Biochemist: A tryptophan sits in a helix at this site on the target, a HigA family addiction module antidote protein from Gammaproteobacteria. The binder is a 63-residue minibinder.

The target sequence is: MASFKRTRQPVHPGRIFRDDVLDELKISITRAASMLGISRKHLSKFVNEDTDCSPEMAHRLAKATNTSVASWMNMQNSLNIWREENNANNFEEIEPFDFALTV

The starting binder is: MSEQELKIRLAIGKAGVAIFPKEGKRKGAKELSKAFGLNEEDLFKYLIDPKLTADEFIKLITN

Modelled complex:
Amino acid sequence: MASFKRTRQPVHPGRIFRDDVLDELKISITRAASMLGISRKHLSKFVNEDTDCSPEMAHRLAKATNTSVASWMNMQNSLNIWREENNANNFEEIEPFDFALTV
Amino acid sequence: MSEQELKIRLAIGKAGVAIFPKEGKRKGAKELSKAFGLNEEDLFKYLIDPKLTADEFIKLITN
């Protein structure tokens, strides 16, 4: 039986930053990293989807773009959920708690 | 605020609610309306339409 799990991976926040911010404003990764107060290596990994958006990164991005921390963290959370729902390890050894026997 | 800034901020805001059901997107429209002074119902229509870009939305509300 085919899985009902979503097969489309949610967009990585790094891709949004590259496509909708850096490319739009024509800001290089080197300059953007300096303006964000992070290393070029870290920002390069982020926009290439090789590292995730931490709460601190979300805060830096929100400050830089005049957007909310929630917007950036929501993107990352959606991705985390998708990855876990598509995890090959389904934890088959875990049985549901028996809520009927608490008395 | 410039059109370019609005375009960028709208695109980020839409991405931030992309997976939410309509109720969550409605809440997102309220927050963006407060932030930008744009019509909440127009923003809701923007947020629920996965094919409508920020650029196209801005053109619709300025024509």

What kind of evidence are we discussing?

Structural biologist: Every structure and outcome here is a computed view of the interface, with nothing measured at the bench. Each candidate is compared with the working design, meaning the best so far.

Biochemist: In the binder's first helix, Arg9 hydrogen-bonds to the backbone of target Asn66 and lies against Asn66 and Thr67. Binder Ile19, in a loop, touches target Ser78. Does R9N/I19H weaken the interaction?

Structural biologist: Yes, it is predicted to weaken greatly, and no reliable bound arrangement emerges. Asparagine may be too short to replace arginine, but this pair doesn't separate the mutations.

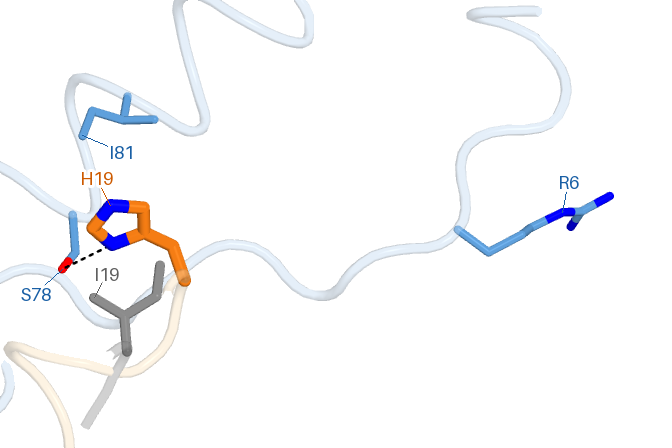
I19H near target Arg6, Ser78 and Ile81, with the old side chain gray, the new one orange and target residues blue. Dashes in these pictures mark polar contacts in a single prediction; the text follows the consensus of the predictions, so the two can differ.

Biochemist: In the same helix, binder Ile12 nestles against target Thr65, Thr67 and that tryptophan, Trp72. The backbone of binder Gly16 hydrogen-bonds to target Asn74. How does I12Y/G16L alter the interaction?

Structural biologist: The predicted interaction is greatly diminished, and the binder can't be placed with confidence. Both mutations add bulk, probably where the proteins already sit close together.

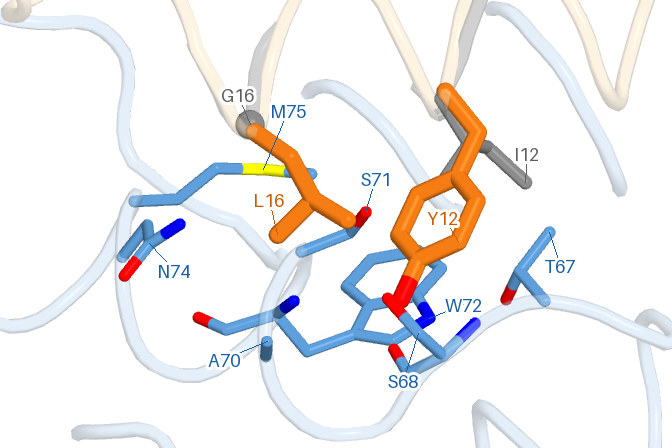
I12Y/G16L laid onto the working design's pose, near target Thr67, Trp72 and Asn74.

Biochemist: R9N/I19L again changes the binder residues facing target Asn66, Thr67 and Ser78. Should we expect improvement?

Structural biologist: No, expect a steep decline, with no dependable placement. Leucine is a mild replacement for isoleucine, so suspicion falls on the recurring R9N.

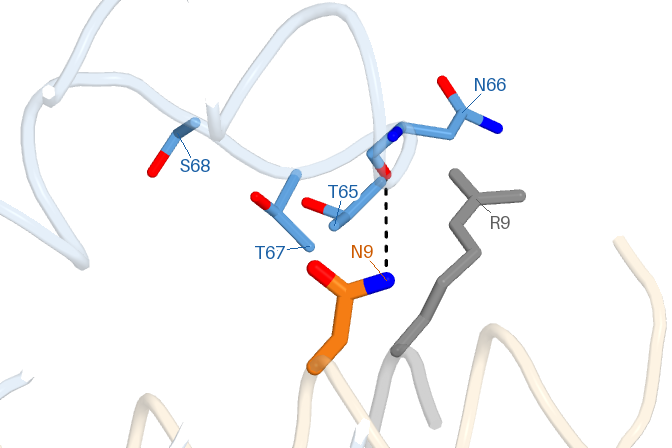
R9N beside target Thr65, Asn66, Thr67 and Ser68.

Biochemist: Early in the first helix, binder Gln4 hydrogen-bonds to target Glu24, backbone included, and touches Leu25. Does Q4K/I19H, which also replaces the isoleucine at target Ser78, weaken the interaction?

Structural biologist: No, the modelled interaction tightens, and this becomes the working design. Binder Lys4 touches target Leu25 without the old hydrogen bonds, His19 meets target Pro10, and Ile12 gains target Val21. Lysine may suit the acidic neighbourhood, and histidine's ring may fit against proline, though neither can be credited alone. Since I19H is tolerated here, R9N looks more like the earlier culprit.

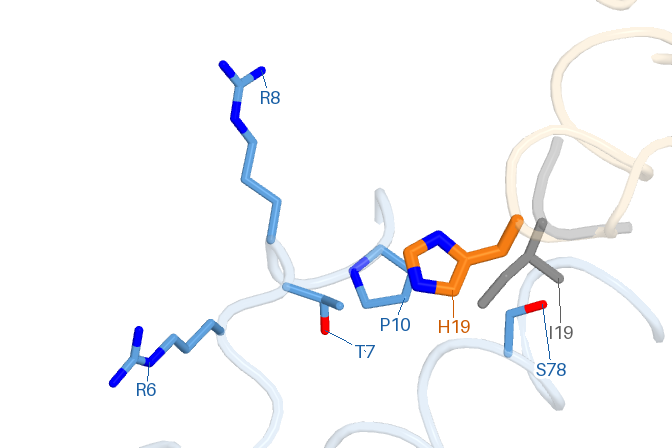
I19H near target Arg8, Pro10 and Ser78.

Biochemist: Along that helix, binder Ile8 rests on target Glu24 and Leu25, and Ala11 on target Asp20. What does I8R/A11L do to the interaction?

Structural biologist: It is sharply diminished in the prediction, leaving no trustworthy contacts to read. Despite the nearby acids, arginine may be a poor substitute for compact hydrophobic packing, and leucine may not fit alanine's space.

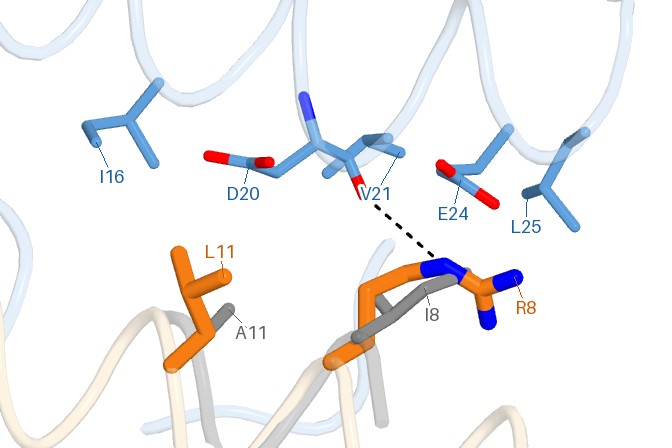
I8R/A11L with target Asp20, Val21, Glu24 and Leu25.

Biochemist: Binder Lys7, also in the first helix, forms a salt bridge with target Glu24, while Gly16 bonds to target Asn74. If we introduce K7L/G16I, should the binder improve?

Structural biologist: No, expect a large decline, with no convincing complex. Leucine cannot form the salt bridge, and a branched side chain replacing glycine could hold the helix off the target.

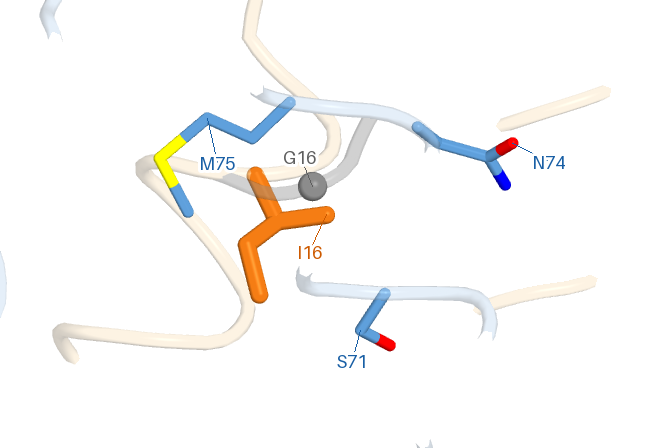
G16I beside target Ser71, Asn74 and Met75.

Biochemist: Binder Lys4 touches target Leu25, and Gly16 has its backbone bond to target Asn74. Does K4R/G16R weaken binding?

Structural biologist: Yes, predicted binding is much weaker, and the binder's position is uncertain. K4R preserves the charge, so crowding from arginine at position 16 seems the likelier cause.

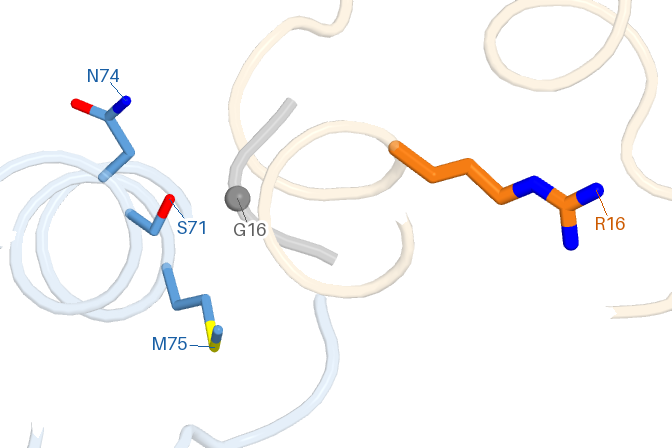
G16R laid onto the working design's pose, with target Ser71, Asn74 and Met75.

Biochemist: Phe36 and Leu43, in the binder's second and third helices, make no consistent contact with the target. How does F36L/L43V alter the interaction?

Structural biologist: The computed interaction is enhanced, and both mutations join Q4K/I19H in the working design. Neither new residue steadily touches the target, and binder Ile12 loses target Val21, so the contacts don't explain the gain. The smaller side chains might change how the binder's own helices settle together.

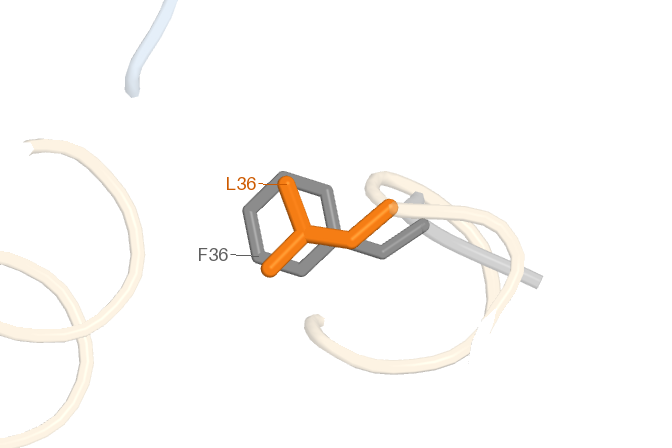
F36L in the binder, with no target residue close enough to draw.

Biochemist: Binder His19 now lies against both Pro10 and Ser78 of the target, and Arg9 still bonds to the backbone of target Asn66. Should we expect R9K/H19S to help?

Structural biologist: No, expect a decline. Binder Lys9 stays against target Asn66 and Thr67 but lacks the hydrogen bond, while Ser19 only grazes target Arg6, Pro10 and Ser78. Binder Ile12 regains target Val21. Positive charge alone may be insufficient at position 9, and serine offers less packing surface than a ring.

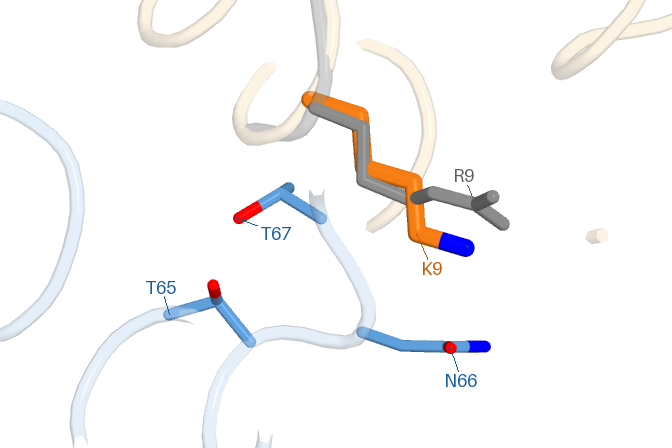
R9K beside target Thr65, Asn66 and Thr67.

Biochemist: Glu5, in the binder's first helix, hydrogen-bonds to target Asn66, and Lys7 pairs with target Glu24. Does E5D/K7L weaken the interaction?

Structural biologist: Yes, severely, according to the prediction. Binder Asp5 has no lasting target contact, and Leu7 hardly reaches target Glu24. Shortening one side chain and removing the other's charge costs both polar links, which probably explains the drop.

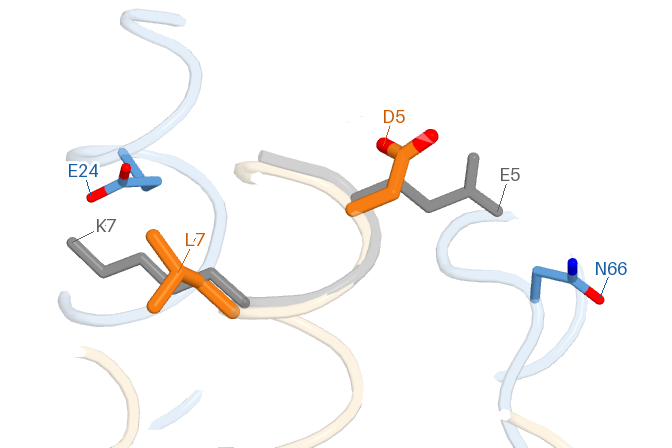
E5D/K7L with target Glu24 and Asn66.

Biochemist: Take binder Ile12, against target Thr65, Thr67 and Trp72, and Gly16, at target Asn74. Tell me how I12Q/G16T changes the interaction.

Structural biologist: It is predicted to be far weaker, with no well-defined docking. Glutamine puts a polar group where hydrocarbon packed, and threonine adds a branch where there was no side chain. Either could spoil the fit.

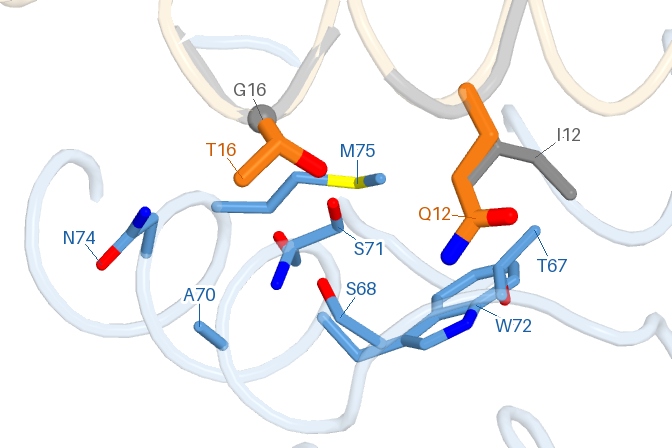
I12Q/G16T laid onto the working design's pose, near target Thr67, Trp72 and Asn74.

Biochemist: R9Q/I12L replaces the binder's arginine at target Asn66 and its isoleucine at target Trp72. Would you expect an improvement?

Structural biologist: No, I'd expect a large decline. Binder Gln9 hydrogen-bonds to the backbone of target Thr65 instead, while Leu12 touches target Val21, Thr65, Thr67 and Trp72. Because leucine keeps the old partners, losing arginine is the more plausible cause, although leucine's different shape could contribute.

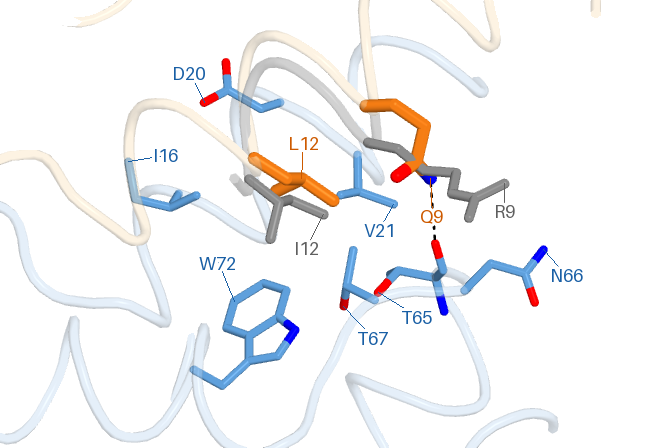
R9Q/I12L among target Val21, Thr65, Asn66, Thr67 and Trp72.

Biochemist: In the working design, Lys4 lies along target Glu24 and Leu25, and Arg9 along target Asn66 and Thr67. Does K4M/R9A weaken the interaction?

Structural biologist: Yes, the modelled interaction weakens greatly. Binder Met4 keeps only target Leu25, and Ala9 just brushes target Thr67. Binder Ile8 also loses target Glu24, and Gly16 loses its bond to target Asn74, suggesting that the helix sits differently along its length.

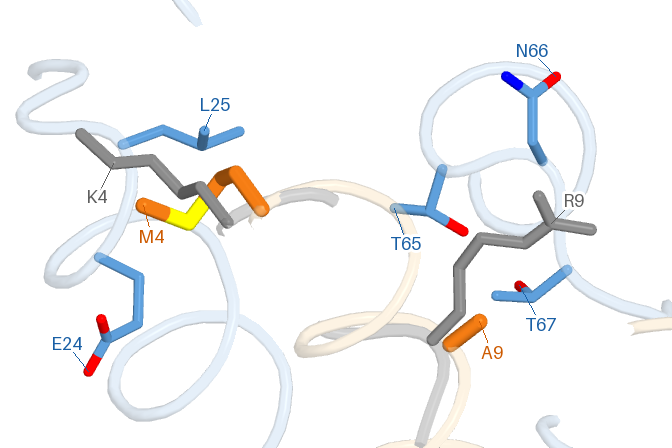
K4M/R9A with target Glu24, Leu25, Asn66 and Thr67.

Biochemist: Binder Ala15 tucks against target Ile16 and Met75, a helical turn from where Ile12 meets target Trp72. What is the effect of I12V/A15L?

Structural biologist: Predicted binding is greatly diminished, and no credible arrangement remains. Valine may underfill one hydrophobic spot while leucine overfills the next, so keeping both residues hydrophobic appears insufficient.

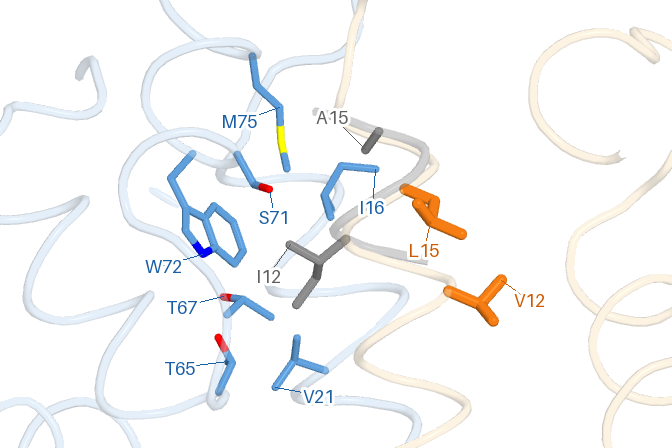
I12V/A15L laid onto the working design's pose, near target Ile16, Trp72 and Met75.

Biochemist: R9L/H19Y changes binder Arg9, at target Asn66 and Thr67, and His19, at target Pro10 and Ser78. Should the binder improve?

Structural biologist: No, expect it to fare much worse. Binder Tyr19 keeps histidine's partners and Ile12 picks up target Val21, but Leu9 only skims target Thr65, Asn66 and Thr67. Leucine's side chain cannot hydrogen-bond to that loop, which is probably the larger problem.

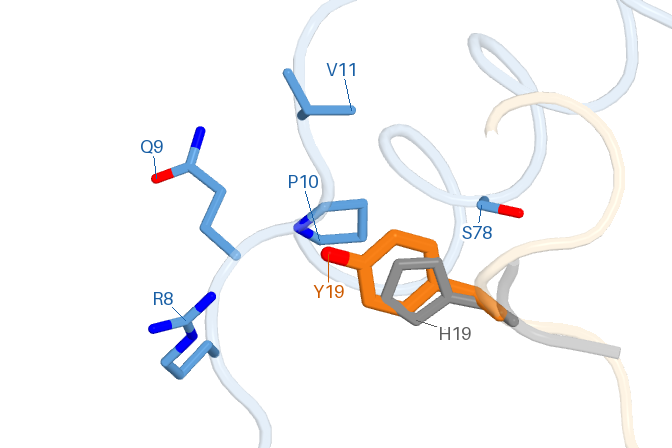
H19Y near target Arg8, Pro10 and Ser78.

Biochemist: In the first helix, binder Ala11 contacts target Asp20, while Gly13 scarcely meets target Ser71. Does A11Q/G13N weaken the interaction?

Structural biologist: Yes, it is predicted to weaken. Binder Gln11 still contacts target Asp20, and Asn13 adds a hydrogen bond to target Ser71, so the contacts don't account for the loss. Perhaps the new bond fails to repay the cost of stripping water from larger polar groups.

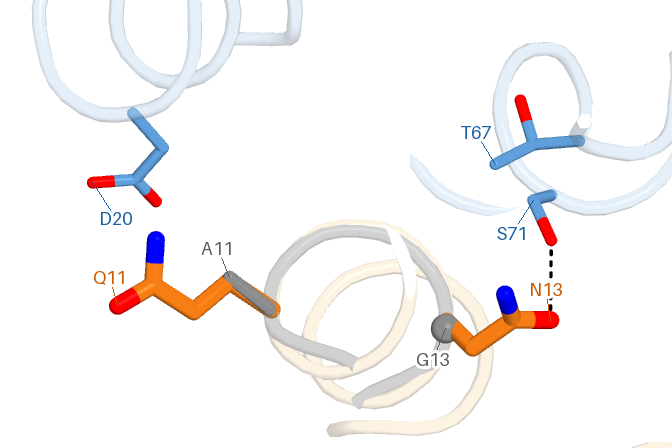
A11Q/G13N with target Asp20, Thr67 and Ser71.

Biochemist: How does R9T/G13Q alter things, given binder Arg9's bond to target Asn66 and Gly13's faint contact with target Ser71?

Structural biologist: The computed interaction is much diminished. Binder Gln13 hydrogen-bonds to target Ser71, but Thr9 hardly meets target Thr67, and Gly16 loses its bond to target Asn74. The new bond seems a poor exchange for those lost.

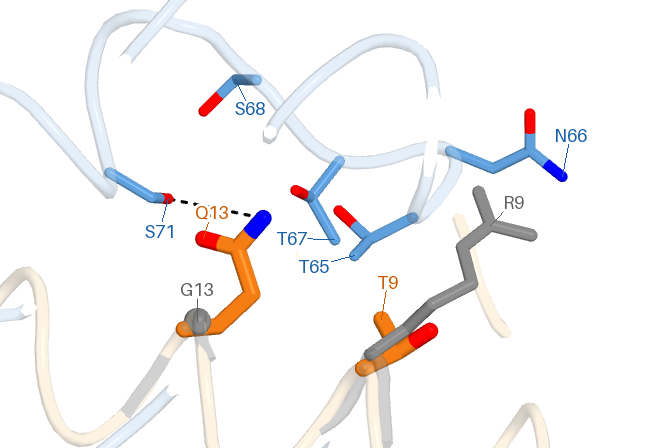
R9T/G13Q beside target Asn66, Thr67 and Ser71.

Biochemist: If we introduce R9S/G13Q at those same binder positions, facing target Asn66, Thr67 and Ser71, should we expect a gain?

Structural biologist: No, expect another large decline. Binder Ser9 makes only glancing contact with target Asn66 and Thr67. Again Gln13 bonds to target Ser71 while Gly16 loses its bond to target Asn74. Both small hydroxyl residues probably lack arginine's reach, though the shared G13Q may also hurt.

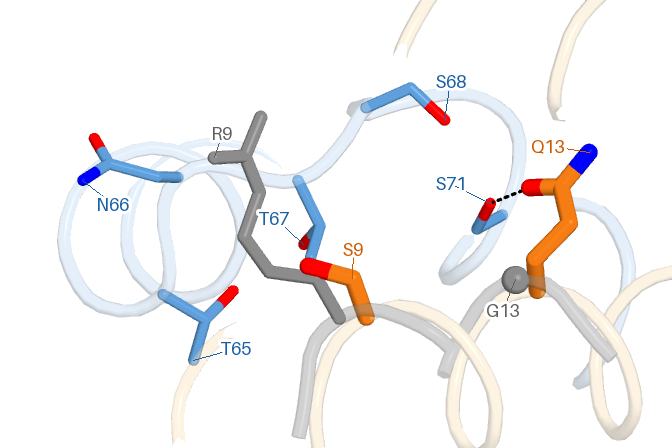
R9S/G13Q beside target Asn66, Thr67 and Ser71.

Biochemist: Binder Ile8 rests on target Glu24 and Leu25, and Ile12 on target Thr65, Thr67 and Trp72. Does I8L/I12Y weaken the interaction?

Structural biologist: Yes, predicted binding falls sharply, with no reliable placement. Both candidates containing I12Y behave this way, suggesting that the ring is too large, but neither tests it alone.

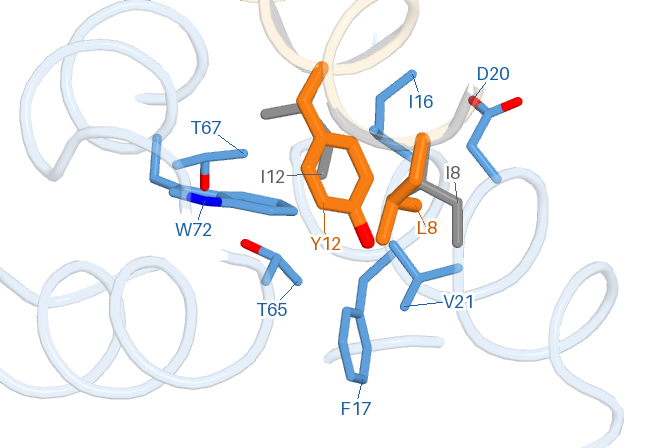
I8L/I12Y laid onto the working design's pose, near target Val21, Thr65, Thr67 and Trp72.

Biochemist: Which design ranks highest overall?

Structural biologist: The one carrying Q4K/I19H/F36L/L43V. It is predicted to be far better than the start, with a confidently modelled interface.

Its sequence is: MSEKELKIRLAIGKAGVAHFPKEGKRKGAKELSKALGLNEEDVFKYLIDPKLTADEFIKLITN

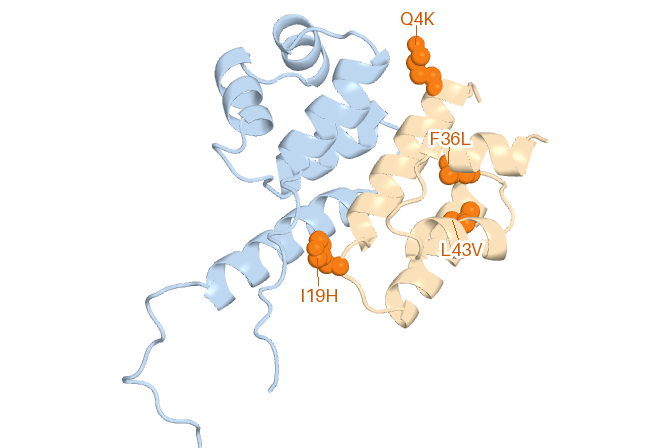
The whole final complex, with the target pale blue, the binder pale orange and the side chains of Q4K/I19H/F36L/L43V as orange spheres.

Biochemist: So what does this target want from a binder?

Structural biologist: The predictions favor a closely fitting first helix. Its hydrophobic centre is Ile8, against target Glu24 and Leu25, and Ile12, against target Thr65, Thr67 and Trp72. Small residues appear to let it approach: Ala11 at target Asp20, Ala15 at target Ile16 and Met75, and Gly16, whose backbone bonds to target Asn74.

Around that centre they favor long, charged side chains: binder Arg9 and Glu5 bonding to target Asn66, Lys7 pairing with target Glu24, and Lys4 beside target Glu24 and Leu25. In the following loop, the rings of binder His19 and Phe20 cover target Pro10, Ser78 and Asn74. Away from the interface, binder Leu36 and Val43 are favored together.

The predictions argue against replacing binder Arg9 or Ile12, enlarging positions 11, 15 or 16, or giving up the polar links at 5 and 7. An added hydrogen bond from position 13 brings no net gain in these candidates. Because the mutations all come in pairs, each preference at a single position remains an inference.